# Fitting a nanobody to Protein CutA homolog

How does a binder grip a surface that mixes charged side chains, aromatic rings and exposed backbone? This site on Protein CutA homolog, from Ecdysozoa, spreads all three across helices, strands and loops.

Target sequence: MDRETTCLFSTGTHSVSYVTTPSDEVATKLAEGLLSQNLAACVNIIPGVKSVYKWEGKVNTDTEHMMIIKSRTSRLEDMTKWIRENHPYEVCEVISMPITQGNPPYLQWISDNVPPK

Starting nanobody: DVQLVESGGGLVQPGGSLRLSCAASGFTSNKYVLGWFRQAPGKEREFIGAITLALGATFYAVSEWGRFTISRDNSKNTLYLQMNSLRPEDTAVYYCAAARFGIHRSQLLFDYWGQGTLVTVSS

Computed backbone of the complex, before any changes:
Amino acid sequence: MDRETTCLFSTGTHSVSYVTTPSDEVATKLAEGLLSQNLAACVNIIPGVKSVYKWEGKVNTDTEHMMIIKSRTSRLEDMTKWIRENHPYEVCEVISMPITQGNPPYLQWISDNVPPK
Amino acid sequence: DVQLVESGGGLVQPGGSLRLSCAASGFTSNKYVLGWFRQAPGKEREFIGAITLALGATFYAVSEWGRFTISRDNSKNTLYLQMNSLRPEDTAVYYCAAARFGIHRSQLLFDYWGQGTLVTVSS
Repeated sequence: MDRETTCLFSTGTHSVSYVTTPSDEVATKLAEGLLSQNLAACVNIIPGVKSVYKWEGKVNTDTEHMMIIKSRTSRLEDMTKWIRENHPYEVCEVISMPITQGNPPYLQWISDNVPPK
Repeated sequence: DVQLVESGGGLVQPGGSLRLSCAASGFTSNKYVLGWFRQAPGKEREFIGAITLALGATFYAVSEWGRFTISRDNSKNTLYLQMNSLRPEDTAVYYCAAARFGIHRSQLLFDYWGQGTLVTVSS
């Protein structure tokens, strides 16, 4: 079977990352900063996230915003460091996973906007 | 340690404007949130809005949008509250405060407070 020759990327060349924030303004500022630093191609911001977690033996609940960040996997260390430095939380949530499959023109677009280090 | 000093309060006529300043120092990191509160006579202290040190993200109590603006001078560690279209019900002592988000975010407490500056709005 002939493979699509326009696909330049192996599995996991691009990644999706999840970051929570206390407000829309924090999420927007982080998103704009990531884009200006060429550390992300796109950030979706989802309001109304209920975060439930344990702290000092008690269950806590917060309302937060979720950032869904699309970027190049090889830049995630820099991206995570930049987020840590600029996030208002002392220990912010930044987790990432590889994109195993996606729309090839979109994956190319991520690469065009997030160059390799 | 963290120190906050408000200034700029005074007497202003209804419809007028006033800009409050808060000189802030003693931060050990950029993980602080600086906020403005006010307390009118006989009332509970009321949150107005806040700004993060890291990237200057602002957030406001819904009732205050449109008339009050929070900003910060990054080079001077000064927090501002610009108040426009002032009304007699805005008469209060205005406080600058600082907080940190904890590891669990539910630990955000405004632990540092200035002495307050009185704003009187009267005809």

All structures and outcomes here are computed, not measured. Numbering runs sequentially along each chain, without an antibody scheme. Each trial modifies the best design so far, called the reference.

## Trial 1: R100E

Problem: What happens to binding if we introduce R100E?

Solution: Predicted binding decreases sharply. Arg100, in the binder's CDR3 loop, forms a salt bridge with target Glu90. The variant cannot be placed reliably, but glutamate plausibly turns that attraction into repulsion.

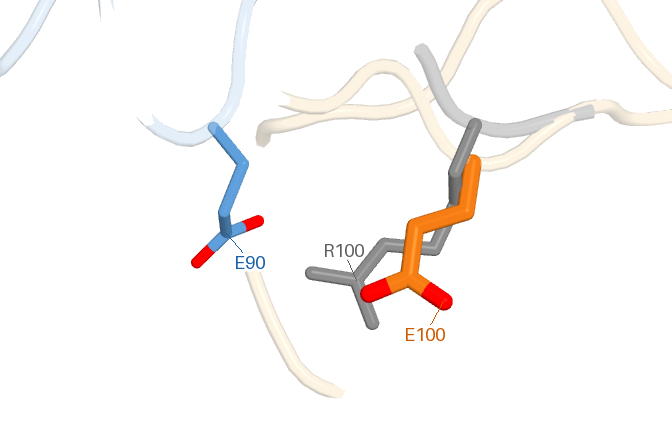
R100E overlaid on the reference pose, with the old side chain gray, the new one orange and target Glu90 blue. Dashes in these pictures mark polar contacts in a single prediction; some don't hold up in repeat predictions, and the text doesn't count them.

## Trial 2: H104V

Problem: Does H104V do anything to binding?

Solution: Yes, it greatly weakens predicted binding. CDR3's His104 rests against target Tyr53 and Trp55, and its backbone hydrogen-bonds to that tyrosine. No dependable pose emerges with valine, which may be a poor replacement for a flat ring among aromatics.

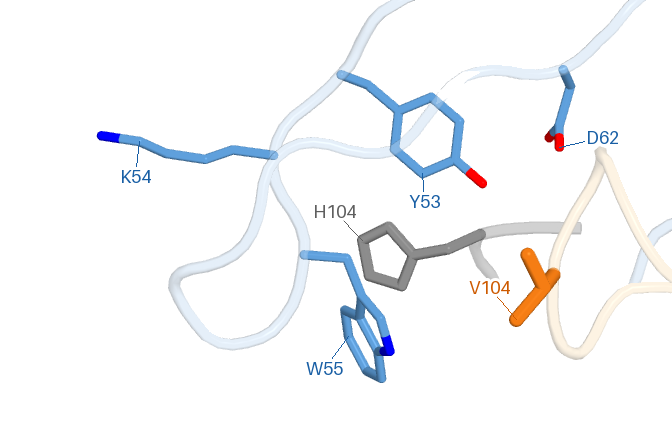
H104V overlaid on the reference pose, near target Tyr53 and Trp55.

## Trial 3: F101W

Problem: Assume F101W is introduced. Is binding predicted to drop?

Solution: No, it is predicted to rise, and this becomes the reference. Both rings at this CDR3 position touch target Pro22, Pro88 and Tyr89, but the larger tryptophan probably fills the space better. Its backbone gains a hydrogen bond to that of target Glu90, while binder Phe59 picks up target Ser23 and Val26.

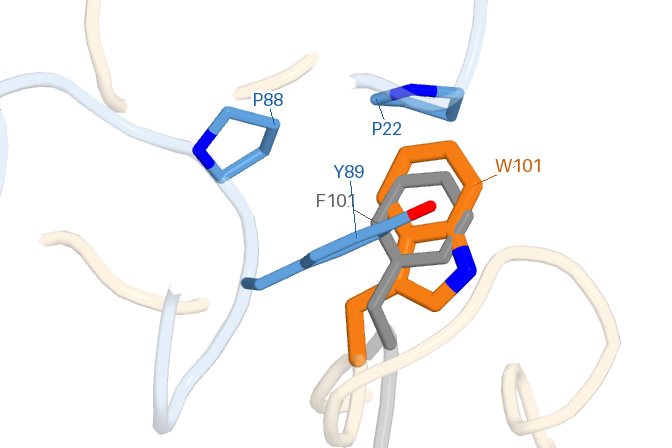
F101W beside target Pro22, Pro88 and Tyr89.

## Trial 4: R105Y

Problem: Does R105Y damage binding?

Solution: It does; predicted binding suffers badly. CDR3's Arg105 contacts target Pro22, Tyr89 and the acidic stretch from Asp62 to Glu64. Tyrosine loses that stretch, perhaps because a rigid, neutral ring suits it less than a flexible cation.

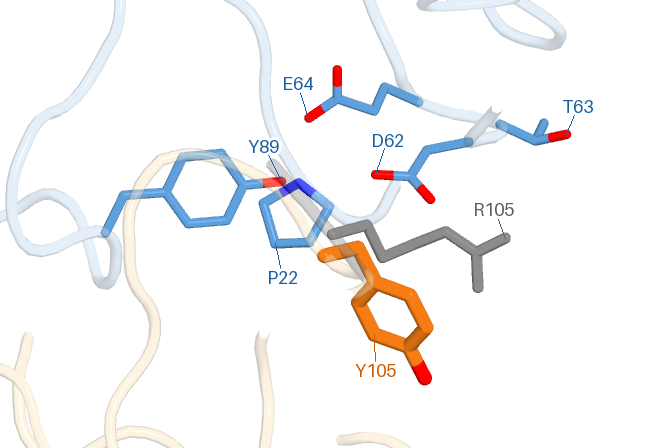
R105Y with target Pro22, Asp62, Glu64 and Tyr89.

## Trial 5: F59W

Problem: Is binding gained or reduced with F59W?

Solution: Reduced, according to the prediction. Phe59, in CDR2, lies against target Pro22, Ser23 and Val26. Tryptophan makes no lasting target contact, suggesting that the bigger ring cannot settle there.

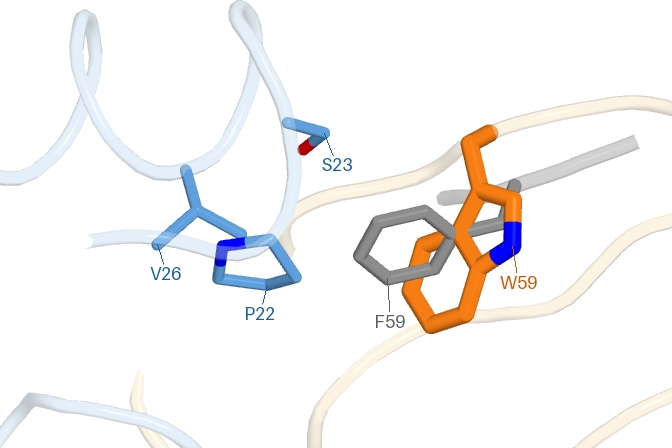
F59W near target Pro22, Ser23 and Val26.

## Trial 6: K31R

Problem: How would K31R change engagement with the target?

Solution: Modelled engagement is about unchanged, and the reference keeps lysine. CDR1's Lys31 hydrogen-bonds to the backbone of target Arg84, Glu85 and His87 and touches Glu90. Arginine retains only the Arg84 bond, so the conserved positive charge may matter more than the individual contacts.

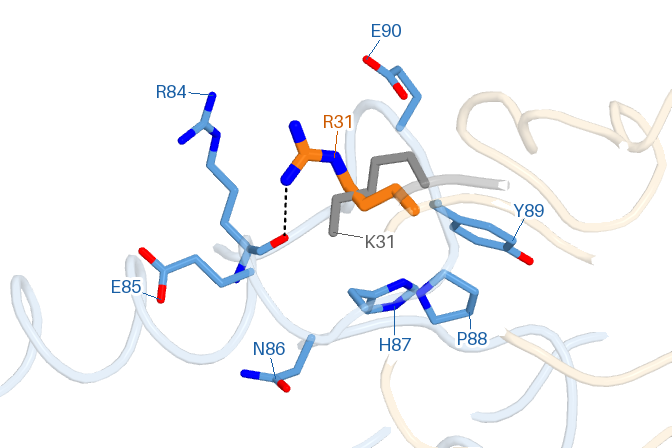
K31R beside the target segment from Arg84 to Glu90.

## Trial 7: R105N

Problem: If we make R105N, what happens to binding?

Solution: Predicted binding decreases. Asparagine keeps arginine's contacts, including those with target Asp62 and Glu64, so these do not explain the decline. Losing a positive charge beside those acids is a likely cause.

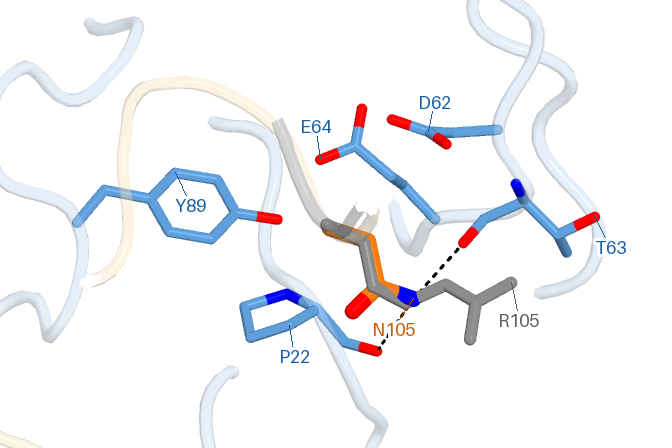
R105N with target Asp62, Thr63 and Glu64.

## Trial 8: L55Y

Problem: Does L55Y affect binding at all?

Solution: Yes, it weakens computed binding. CDR2's Leu55 nestles against the target's helical residues Lys29, Leu30 and Asn86. Tyrosine trades target Leu30 for Trp82, and its long ring may fit less snugly than compact leucine.

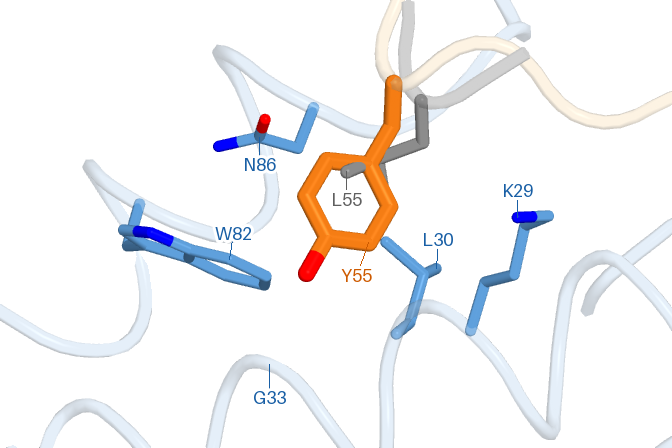
L55Y among target Lys29, Leu30, Trp82 and Asn86.

## Trial 9: A54K

Problem: Suppose A54K is introduced. Is binding predicted to drop?

Solution: No, it is predicted to rise, and A54K joins the reference. This CDR2 position touches target Asn86 before and after. Elsewhere, binder Leu55 gains target Val26 as binder Phe59 loses it, and binder Lys31 moves a hydrogen bond from target Glu85 to Tyr89. The new lysine might favor the nearby acid Glu85, though no salt bridge appears.

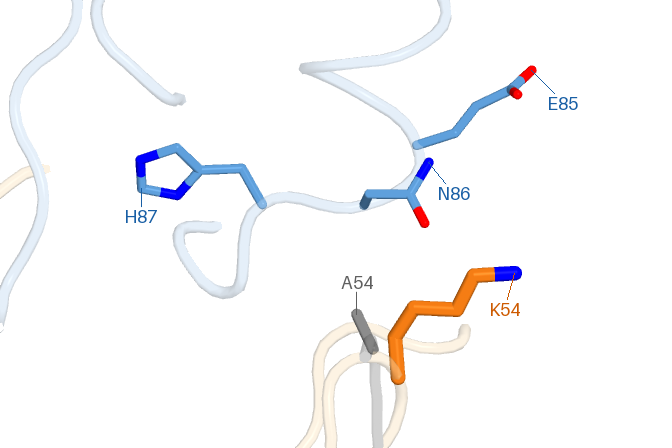
A54K near target Glu85, Asn86 and His87.

## Trial 10: G56N and W101F

Problem: Do G56N and W101F together harm binding?

Solution: They do; predicted binding suffers greatly. CDR2's Gly56 only grazes target Glu25 and Lys29, whereas asparagine's backbone hydrogen-bonds to the latter. Binder Phe101 keeps tryptophan's partners, but binder Arg105 loses target Asp62. A smaller ring or lost glycine flexibility could be responsible; this trial cannot separate them.

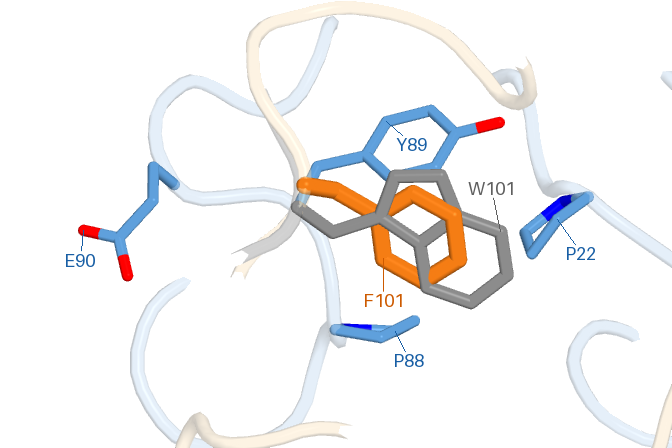
W101F with target Pro22, Pro88, Tyr89 and Glu90.

## Trial 11: K31M and G56D

Problem: Is binding gained or reduced with K31M and G56D?

Solution: Greatly reduced, in the prediction. Methionine still touches target Glu90 but cannot donate lysine's hydrogen bonds to the target backbone. Binder Asp56 gains a backbone bond to target Lys29, yet brings negative charge near target Glu25. Either substitution could contribute.

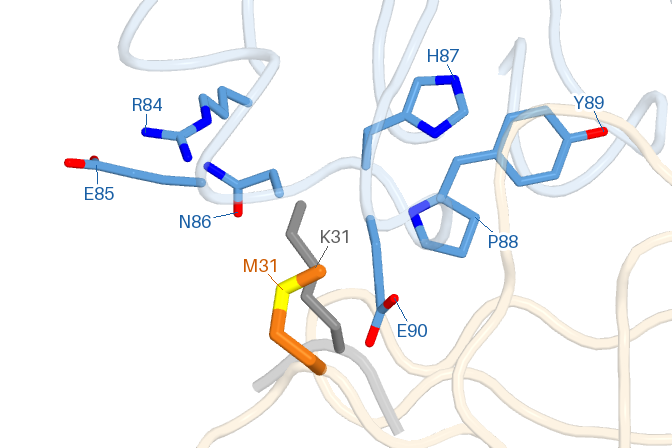
K31M beside target Arg84, His87, Tyr89 and Glu90.

## Trial 12: G102Y and R105K

Problem: How would G102Y and R105K change engagement?

Solution: They strengthen modelled engagement, and both enter the reference. CDR3's Tyr102 keeps glycine's backbone pairing with target Glu90 and Val91, and adds packing against both and against target Trp55. Binder Lys105 stays beside target Asp62 and Glu64, shifting a hydrogen bond from the backbone of target Thr63 to that of Pro22. Binder Gln107 also gains hydrogen bonds to target Tyr53 and Trp55. Extra packing with charge preserved may explain the gain, but credit belongs to the pair.

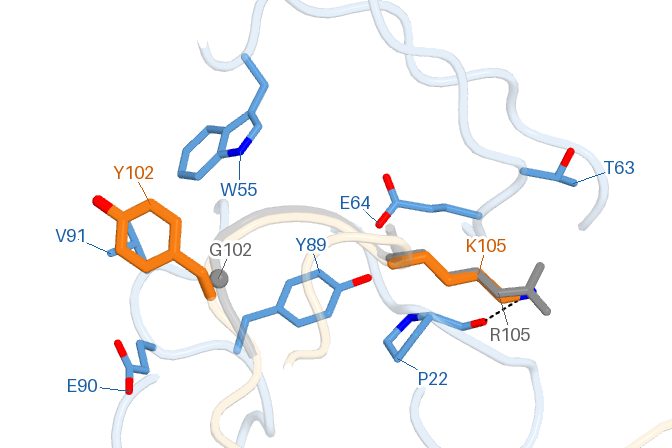
G102Y and R105K with target Pro22, Trp55, Glu64, Glu90 and Val91.

## Trial 13: W101F

Problem: What happens to binding if we introduce W101F alone?

Solution: Predicted binding decreases steeply. Binder Trp101 sits against target Pro22, Pro88 and Tyr89, and the phenylalanine variant has no trustworthy placement. This isolated reversal supports the idea that the patch prefers the broader ring.

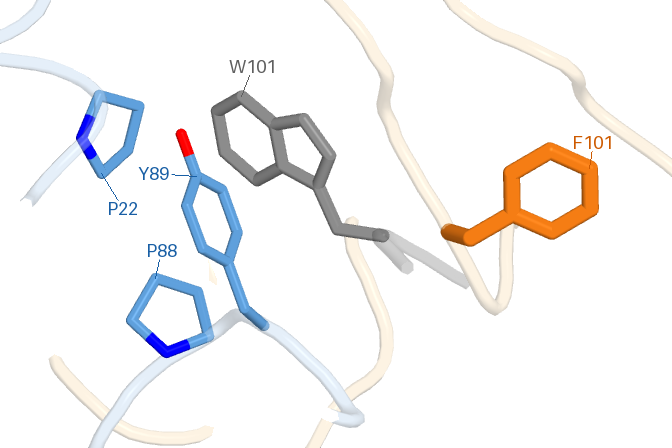
W101F overlaid on the reference pose, near target Pro22, Pro88 and Tyr89.

## Trial 14: S106Y and Q107F

Problem: Do S106Y and Q107F do anything to binding?

Solution: Yes, they severely weaken predicted binding. In CDR3, Ser106 hydrogen-bonds to target Tyr53 and Asp62, and Gln107 to target Tyr53 and Trp55. The variant's pose is uncertain. Bulky rings probably disrupt this polar network, though neither can be blamed individually.

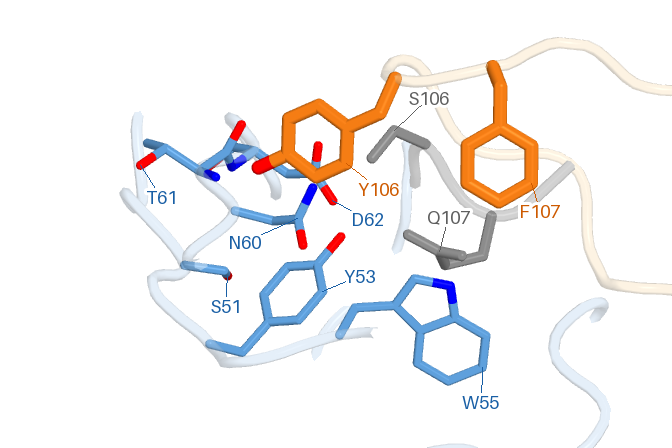
S106Y and Q107F overlaid on the reference pose, near target Tyr53, Trp55 and Asp62.

## Trial 15: K31Y

Problem: Assume K31Y is introduced. Is binding predicted to drop?

Solution: Yes, it is predicted to drop sharply. Tyrosine preserves packing against target Tyr89 and Glu90 but loses lysine's hydrogen bonds to the backbone of target Arg84, His87 and Tyr89. Since arginine is tolerated, these carbonyls at a helix end seem to prefer a positively charged donor.

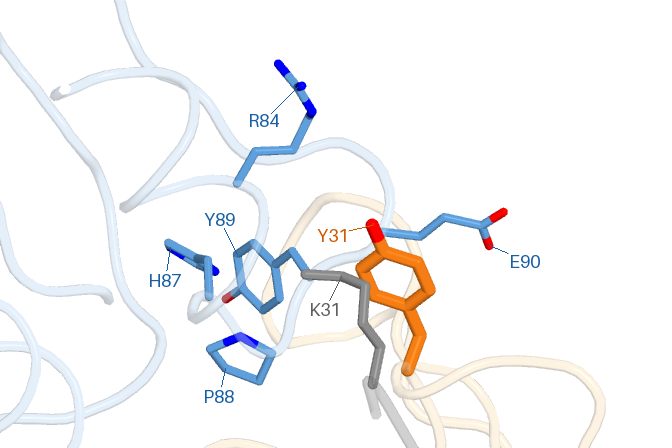
K31Y beside target Arg84, His87, Tyr89 and Glu90.

## Trial 16: L55Y

Problem: Does L55Y damage binding in the current reference?

Solution: It does; computed binding suffers heavily. Binder Leu55 now touches target Val26, Lys29 and Leu30, and the tyrosine variant finds no reliable pose. The penalty exceeds that in trial 8, perhaps because this interface leaves less room for a ring.

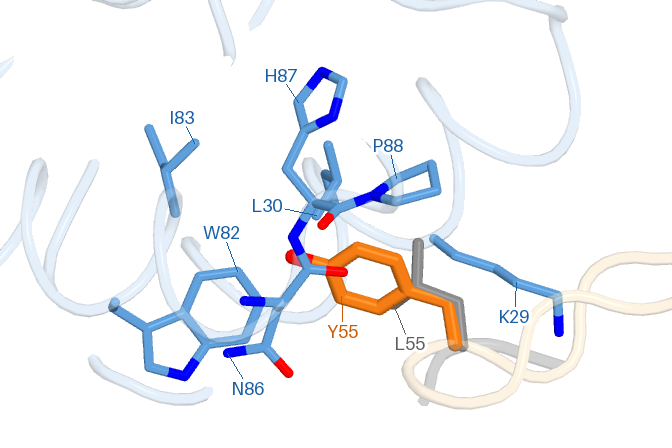
L55Y overlaid on the reference pose, near target Lys29, Leu30 and Trp82.

## Trial 17: L55W and K105I

Problem: Is binding gained or reduced with L55W and K105I?

Solution: Predicted binding is much reduced. Tryptophan at binder position 55 trades target Val26 for Asn86. Isoleucine at binder position 105 loses the charge and the hydrogen bonds with target Pro22 and Asp62. Both substitutions echo earlier setbacks, but their shares are unknown.

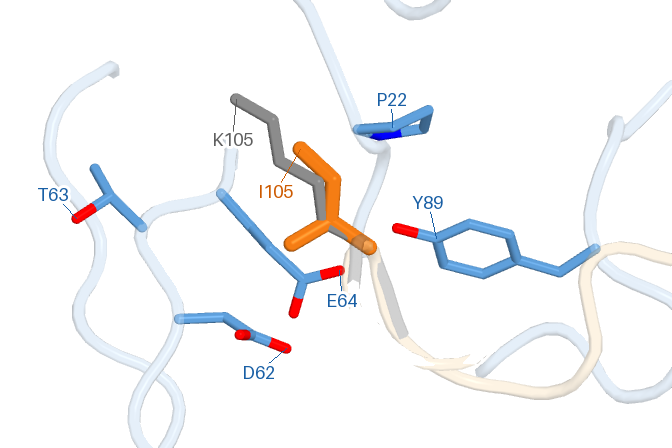
K105I with target Pro22, Asp62, Glu64 and Tyr89.

## The resulting design

The best design comes from trial 12 and carries A54K, F101W, G102Y and R105K. It is predicted to bind far better than the start, with moderate confidence in the modelled interface.

Final sequence: DVQLVESGGGLVQPGGSLRLSCAASGFTSNKYVLGWFRQAPGKEREFIGAITLKLGATFYAVSEWGRFTISRDNSKNTLYLQMNSLRPEDTAVYYCAAARWYIHKSQLLFDYWGQGTLVTVSS

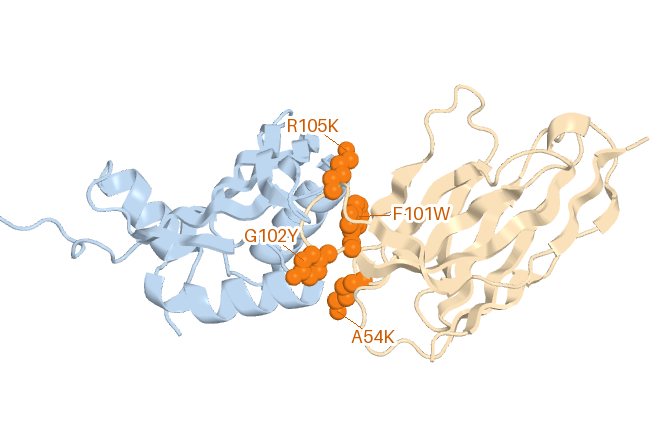
The final complex, with the target pale blue, the binder pale orange and the substituted side chains as orange spheres.

## What this target wants

The predictions favor an interface centered on CDR3. Binder Trp101 covers target Pro22, Pro88 and Tyr89, while binder Tyr102, tested only alongside R105K, reaches target Trp55. The binder's polar His104, Ser106 and Gln107 are worth keeping against the target's strands.

They also favor positive charge on the binder: Arg100 facing target Glu90, lysine or arginine at 105 beside target Asp62 and Glu64, and either at 31 against backbone carbonyls. Lysine at binder position 54 helps for less clear reasons.

In CDR2, the preferred packing comes from Leu55 and Phe59. The predictions argue against enlarging those side chains, removing the binder's key positive charges, shrinking its Trp101, or placing aromatic rings at both 106 and 107.